Substitutions in a minibinder against Peroxiredoxin-2

This site on Peroxiredoxin-2 posed a mixed chemical problem: a binder had to pair with exposed backbone along a strand, cover hydrophobic side chains, and accommodate charges of both signs nearby. All structures and binding outcomes here were computed predictions, and none came from an assay.

Target sequence: MYLGCGHIPSGRYARGKYVVLFFYPLDFTFVCPTEIIAFSEHAADFRKLGCEVLGVSVDSQFTHLAWINTPRKEGGLGPLNIPLLADVTRSLSHDYGVLKEEDGIAYRGLFIIDGKGILRQITVNDLPVGRSVDEALRLVQAFQYTDEHGEVCPANWKPGSDTIKPNVDDSKEYFSKHS

Starting binder: QPEFELQQGVAIVAESSPNLRVAAWEDDESTDDDPRYLALFTYRDGGELRLQLFFFTDGEMDEVYELIEELQ

Co-folded model of the target and the binder:
């Protein structure tokens, strides 16, 4: 699967924003609300980075709304700071390769798309394990850093850590320091 | 033309053609005096899956429908 930038509408539309698109199996379950709430509580952090976060499941918009209107202590989401998309036909989950066909639900797929519409990262978890919001934030920052500076982020990179100049001679600065 | 249900925090993924899906919702910072919306377009172009996110206002809705017609 390849995601790229297509048509560019007139200059007043949003441009250059990263997107975190995450799929979850079903509304009114156990792991899913913890992930959605965590992403929602960090929505401002993503927006400061120029990134929008969107959740997707196969449930209808009416189910999403009912879940949002259910208090957290009763297994609901409560108010959210991110949108939930209703993939009732399952076509979006299918196209993104995260549809568990035998059950008609999505795996825990997370897709980071850059401001040019290019797919930069895919995470897929099996149903029992929730994803890390901190890892999504780290990856967005890493890709943005490489976009701006033309350097690469080594293994276990964190914001503020050293990066590598991607040529034989200049990369030796990094490798001599971190050997 | 697909009909959008513009509700803050909730949107349906509407299939406007076999190759185009659109979802639209009201932006979190939208107000009665400054209405703001988001539209997510996902479509296939020659087998390539594409995704675009747009911000728009009420006065720009015709441009969204023109883009839908163009991408169908």
């Amino acid at each position: 699967m390849y995601l790229g930038c297509g048509h560019i509408p007139s200059g007043r539309y949003a441009r250059g924003k990263y997107v975190v698109l995450f799929f979850y199996p079903l509304d009114f379950t156990f792991v899913c609300p913890t992930e959605i709430i965590a992403f929602s509580e960090h929505a401002a952090d993503f927006r400061k980075l120029g990134c929008e976060v969107l959740g997707v499941s196969v449930d209808s918009q009416f189910t999403h709304l009912a879940w949002i209107n259910t208090p957290r202590k009763e297994g609901g989401l409560g108010p959210l700071n991110i949108p939930l998309l209703a993939d009732v036909t399952r076509s979006l989950s299918h196209d993104y390769g995260v549809l568990k066909e035998e059950d008609g639900i999505a795996y825990r797929g997370l897709f980071i798309i850059d401001g040019k519409g290019i797919l930069r990262q895919i995470t897929v978890n099996d149903l029992p394990v929730g994803r890390s919001v901190d890892e999504a934030l780290r990856l967005v920052q890493a890709f943005q850093y490489t976009d701006e500076h033309g350097e690469v982020c080594p293994a276990n990179w964190k914001p503020g850590s050293d990066t590598i100049k991607p040529n034989v001679d200049d990369s030796k600065e990094y490798f001599s320091k971190h050997s | 033309q697909p009909e959008f249900e513009l509700q803050q925090g909730v949107a349906i993924v509407a299939e406007s053609s076999p190759n185009l899906r659109v979802a639209a919702w009201e932006d979190d910072e939208s107000t009665d005096d400054d209405p703001r919306y988001l539209a997510l377009f996902t479509y296939r172009d020659g087998g390539e899956l594409r995704l675009q996110l747009f911000f728009f206002t009420d006065g720009e809705m015709d441009e969204v429908y023109e883009l839908i017609e163009e991408l169908q």

Each trial made substitutions in the template, the best design up to that point.

Trial 1. With F54D in place, predicted binding stayed about level. Binder Phe54 had rested against target Tyr13. In a shifted pose, the aspartate hydrogen-bonded to the target's Gly11 backbone and touched Ala14, which may have offset the loss of the ring. The template was unchanged.

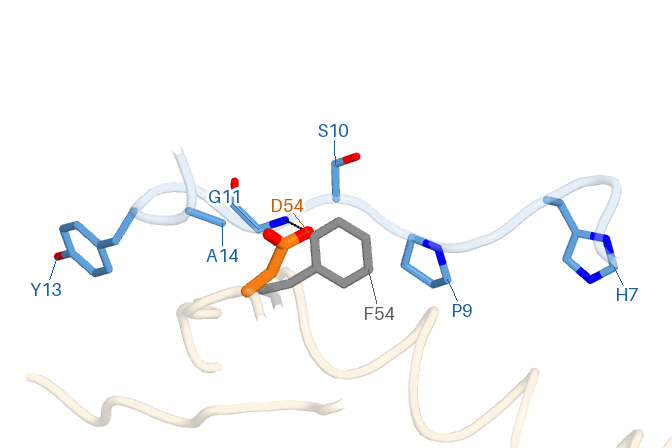
F54D near target Gly11, Tyr13 and Ala14, with the old side chain gray, the new one orange and target residues blue. The close-ups each come from a single predicted structure, whose polar contacts are dashed; only those that persist from model to model count as bonds in the text.

Trial 2. The combination of A11G, L53F and F56I was roughly neutral for predicted binding and was not kept. Glycine preserved the backbone bonds to target Leu84 and Ala86. As the pose moved, binder Phe53 retained target Val19 and Glu52, reached Leu54 and made a backbone bond with Ala14, while binder Ile56 lost target Tyr13. Gains and losses may have cancelled.

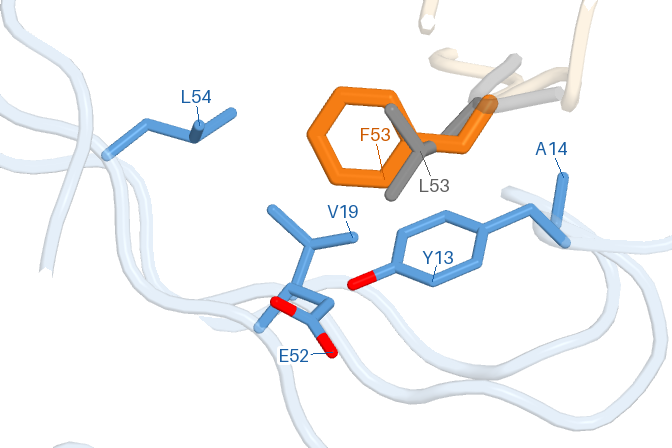
L53F with target Ala14, Val19, Glu52 and Leu54.

Trial 3. When R50T and F55R were put into the binder, predicted affinity fell sharply. Binder Arg50 had hydrogen-bonded to the target's Cys5 backbone, and Phe55 had lain against target Ala14, Lys17 and Glu52. The variant could not be placed reliably, so contacts offered no way to assign the loss.

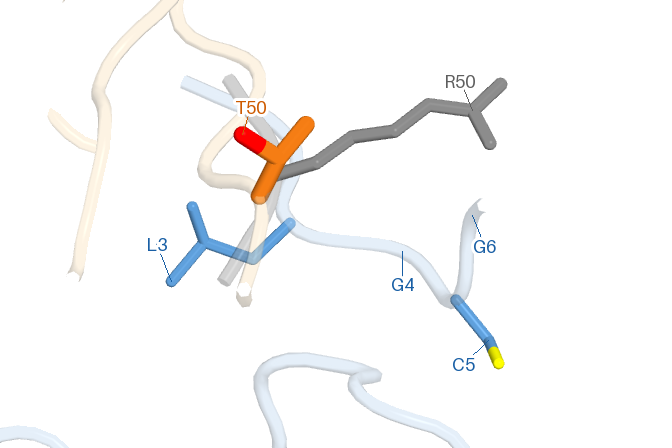
R50T laid onto the template's pose, beside target Leu3, Gly4, Cys5 and Gly6.

Trial 4. Relative to the template, F54Y scarcely altered the modelled association and was set aside. Tyrosine kept the contact with target Tyr13 and added Ile8, but in the shifted pose binder Leu53 left target Val19.

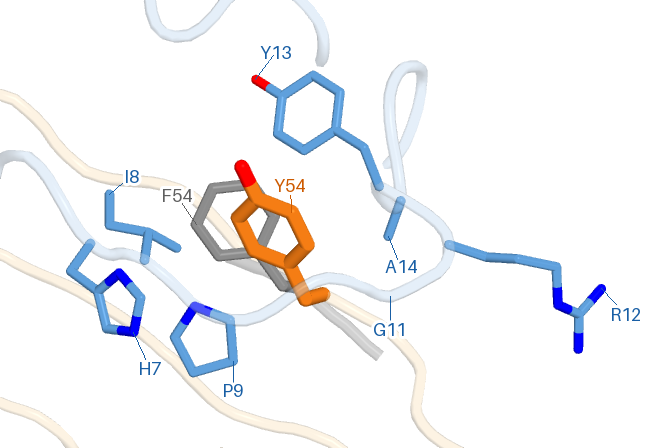
F54Y with target Ile8, Pro9, Arg12 and Tyr13.

Trial 5. Once L51T was introduced, binding was expected to increase greatly, and this variant became the template. Like the leucine, binder Thr51 touched target Ile113, but it also hydrogen-bonded to Tyr96 and paired its backbone with Gly117. The pose shifted, and binder Arg44 lost its salt bridge to target Asp95. The smaller side chain may have let the strand settle into a better bonding position.

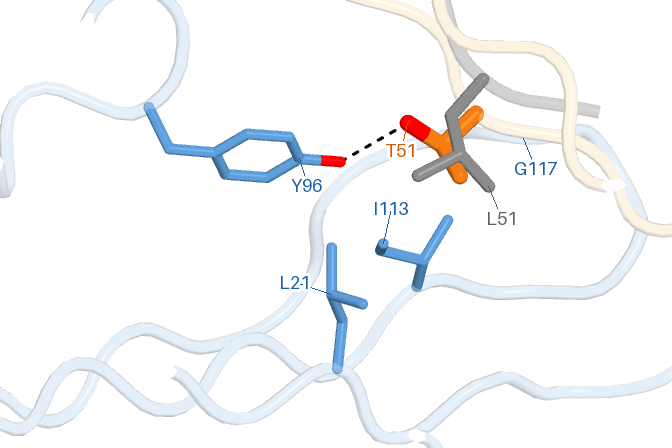
L51T among target Leu21, Tyr96, Ile113 and Gly117.

Trial 6. With V10N, R44K and F54Y in place, predicted binding fell steeply. Binder Val10 had nestled against target Gln61, His64 and Leu65, whereas asparagine reached only Leu65. Lys44 formed a salt bridge with target Asp95, and Tyr54 exchanged target Tyr13 for Pro9. The binder also lost backbone bonds to target Leu84 and Ala86, a plausible cause, although no substitution was isolated.

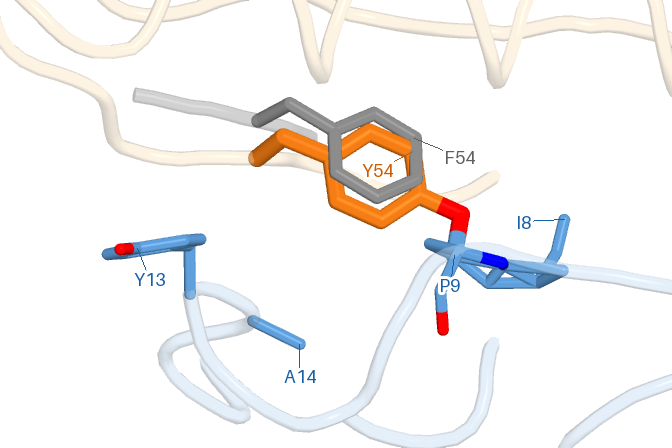
F54Y with target Ile8, Pro9, Tyr13 and Ala14.

Trial 7. The F55T and E63F pair badly hurt predicted binding. Binder Phe55 had covered target Arg15, Lys17 and Glu52, while threonine made only a backbone hydrogen bond to Arg12. Position 63, previously without a steady partner, met target His7 and Pro9. The binder shifted and lost its backbone pairing with target Ala86, which the new packing apparently could not repay.

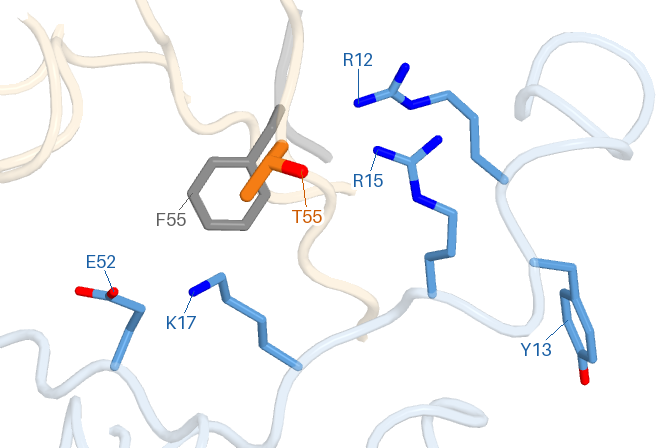
F55T with target Arg12, Arg15, Lys17 and Glu52.

Trial 8. When V10N and D45E went into the binder, computed affinity dropped far below the template's. Asn10 held none of valine's contacts with target Gln61, His64 and Leu65. Glu45 newly reached target Leu3 and Gly4, but the pose moved and binder Thr51 lost its backbone bond to target Gly117. Together with trial 6, this suggested that position 10 needed a nonpolar side chain, though neither trial tested V10N alone.

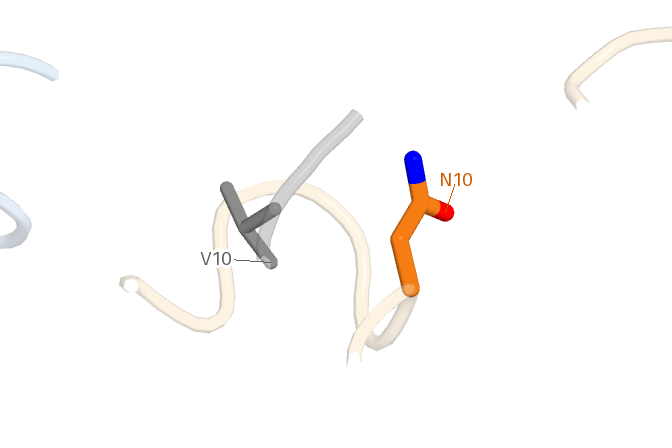
V10N with the old binder laid onto the new pose and no target residue near enough to draw.

Trial 9. Relative to the template, I12H with T51L strengthened the predicted association, and both were carried forward. Binder position 12 moved from target Gln61 to Val88. The restored Leu51 gave up the hydrogen bond to target Tyr96 but touched Val19 and Ile113 and kept the Gly117 backbone bond, which the starting leucine had lacked. Binder Thr42 now bonded to target Tyr96. The hydroxyl at 51 therefore seemed dispensable here, although the effects of the two substitutions could not be separated.

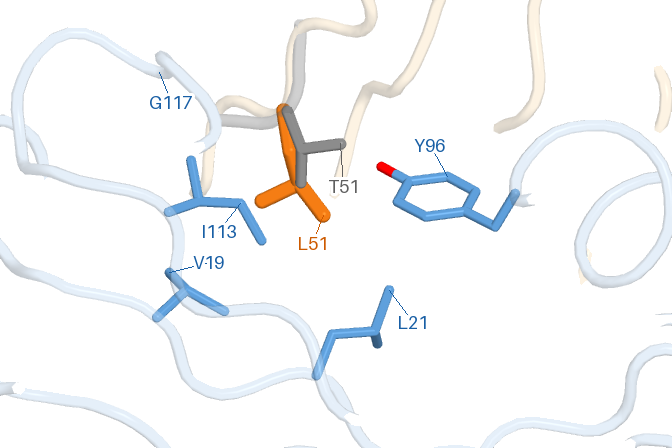
T51L among target Val19, Tyr96, Ile113 and Gly117.

Trial 10. Once D28A, D45L and Q52L were added, binding was expected to increase, and the variant became the template. Binder position 28 traded a salt bridge with target Arg47 for contact with Asn81, while binder Asp27 and Glu29 took up that arginine. Position 52 exchanged a hydrogen bond to the target's Lys116 backbone for hydrophobic contact with Leu3. Position 45 had no steady partner before or after. Either the new packing or the rearranged charges could have contributed.

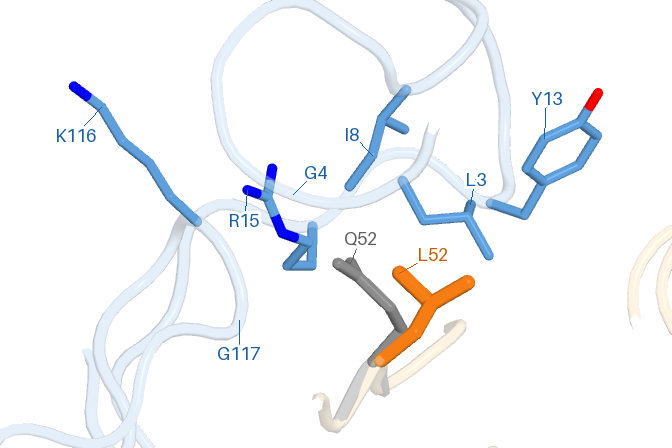
Q52L with target Leu3, Gly4, Lys116 and Gly117.

Trial 11. With R44K in place, modelled binding stayed about level, and the template stood. Binder Arg44 had hydrogen-bonded to the target's Asp95 backbone, whereas lysine only grazed that residue. The bond appeared to be worth little.

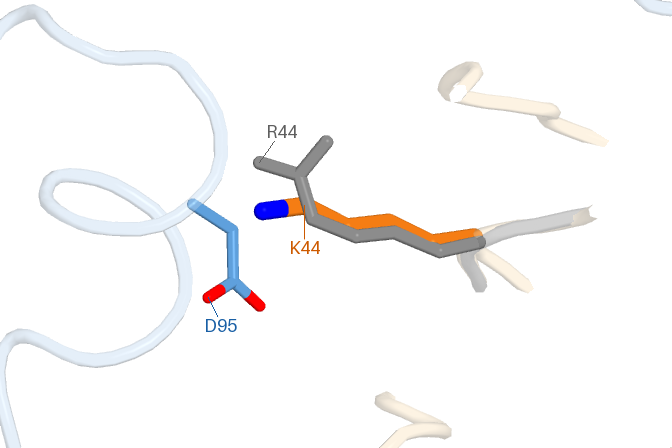
R44K beside target Asp95.

Trial 12. The D27K and L51K pair severely hurt predicted binding. Binder Asp27 had formed a salt bridge with target Arg47, and Leu51 had sat against target Val19 and Ile113. No dependable pose emerged. Repulsion from the arginine and burial of a charge among hydrophobic residues were both possible explanations.

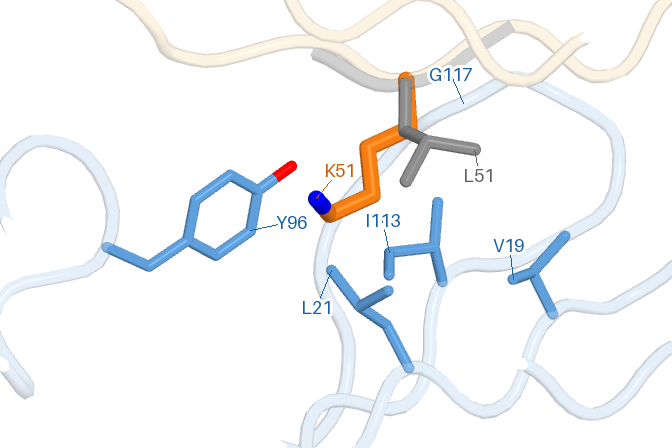
L51K laid onto the template's pose, among target Val19, Leu21, Tyr96 and Ile113.

Trial 13. When A11M and D27Q were put into the binder, predicted affinity fell a long way. Binder Ala11 had paired through its backbone with target Leu84 and Ala86. Methionine might have crowded that pairing, and glutamine removed a charge facing target Arg47, but the variant's placement was too uncertain to check either idea.

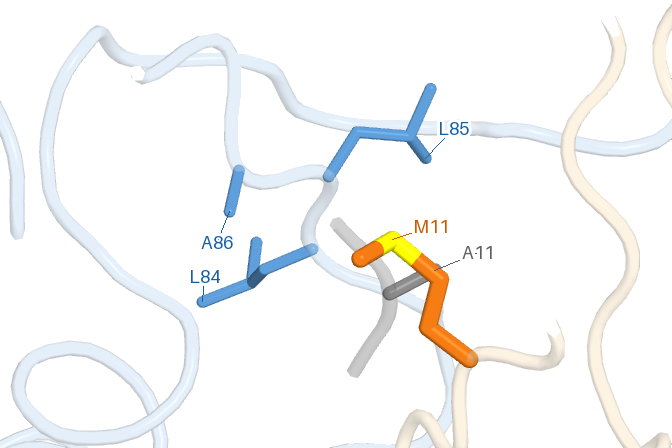
A11M beside target Leu84, Leu85 and Ala86.

Trial 14. Relative to the template, E29Q left the computed association much the same and was not adopted. The salt bridge from binder Glu29 to target Arg47 dwindled to a glancing contact. Binder Asp27 may have been a sufficient partner for the arginine.

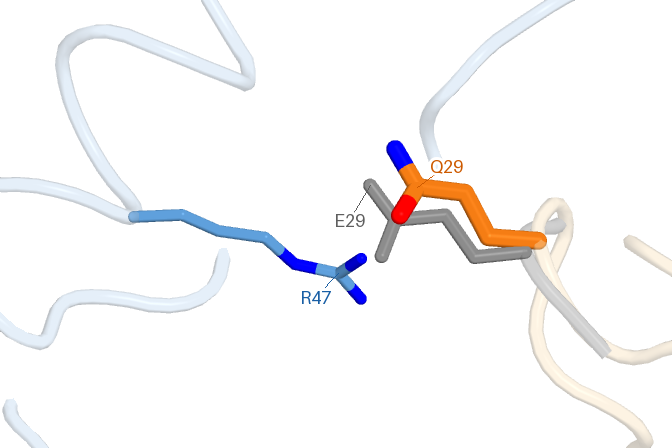
E29Q beside target Arg47.

Trial 15. For the L51F variant, binding was expected to decrease from the template's level. The ring touched target Tyr96, Ile113 and Gly117, but lacked leucine's Val19 contact and its backbone bond to Gly117. Binder Glu63 also lost its salt bridge to target Arg12. The extra bulk may have held the strand out of bonding position.

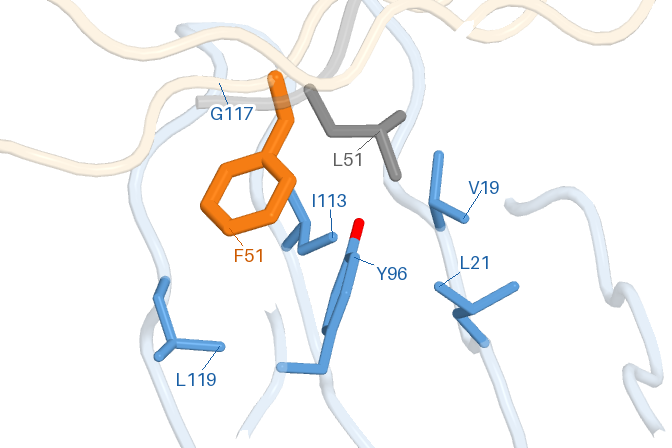
L51F among target Val19, Tyr96, Ile113 and Gly117.

Trial 16. With F55G and L71V in place, predicted binding fell. Binder Phe55 had leaned on target Lys17 and Glu52, while glycine merely brushed Pro9, Ser10, Tyr13 and Ala14. Val71 kept leucine's contact with target Leu3, and binder Asp27 lost its salt bridge to target Arg47. Removal of the ring was the likelier cause, though it was not isolated.

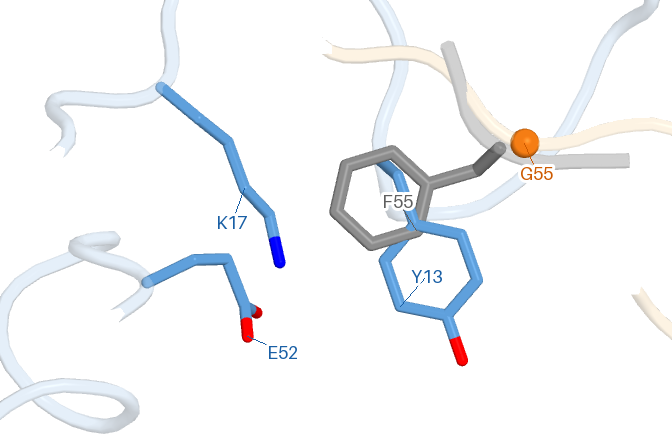
F55G with target Tyr13, Lys17 and Glu52.

Trial 17. The G9Y substitution greatly hurt predicted binding. Binder Gly9, in a loop leading into the first strand, had made a backbone bond with target Leu84. The variant had no trustworthy pose, but a lack of room for the ring, or a backbone shape suited to glycine, could have explained the loss.

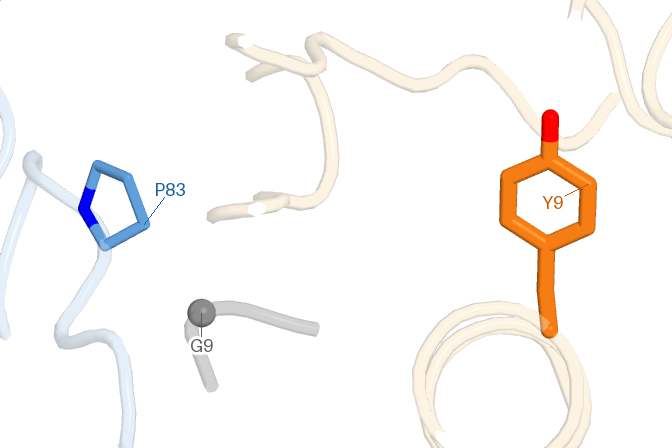
G9Y laid onto the template's pose, beside target Pro83.

Trial 18. When R44E was put into the binder, predicted affinity roughly held, and the template was retained. Glutamate lost arginine's bond to the target's Asp95 backbone and found no steady partner. Tolerance of a reversed charge supported the view that position 44 contributed little.

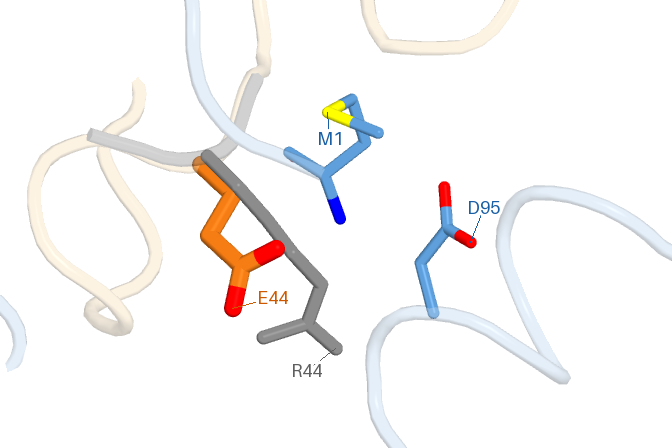
R44E with target Met1 and Asp95.

The best design overall came from trial 10 and was predicted to bind far better than the start. It carried I12H, D28A, D45L and Q52L, with position 51 back at leucine, and its interface was modelled with confidence.

Final binder: QPEFELQQGVAHVAESSPNLRVAAWEDAESTDDDPRYLALFTYRLGGELRLLLFFFTDGEMDEVYELIEELQ

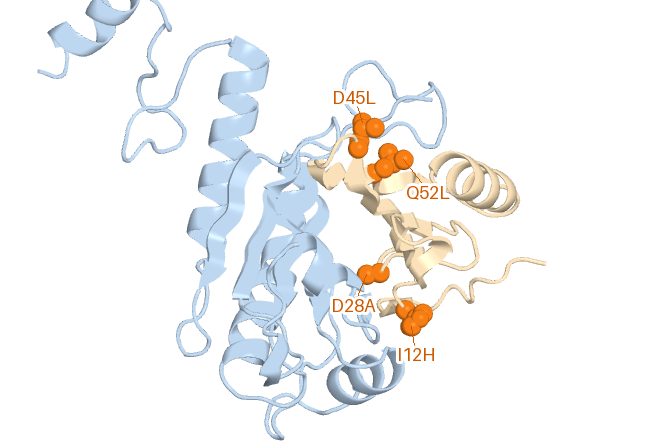
The final complex, with the target pale blue, the binder pale orange and side chains that differ from the start as orange spheres.

The predictions favored a binder whose Gly9, Ala11 and Val13 paired through the backbone with target Leu84 and Ala86. That stretch did best with glycine at 9 and, on the evidence of combined substitutions, a nonpolar residue at 10 and a small one at 11. They also favored a backbone bond from binder position 51 to target Gly117, which threonine or leucine could support, depending on the rest of the sequence. Around these anchors, the best design set His12 against target Val88, Leu52 against target Leu3, Phe55 against target Lys17 and Glu52, and an acidic Asp27 against target Arg47. None of those four was tested alone.

Binder positions 29, 44 and 54 tolerated the single substitutions tried. The predictions argued most directly against an aromatic ring at 9 or 51. Less directly, they argued against lysine at 51, asparagine at 10, methionine at 11, and removing either the acid at 27 or the ring at 55.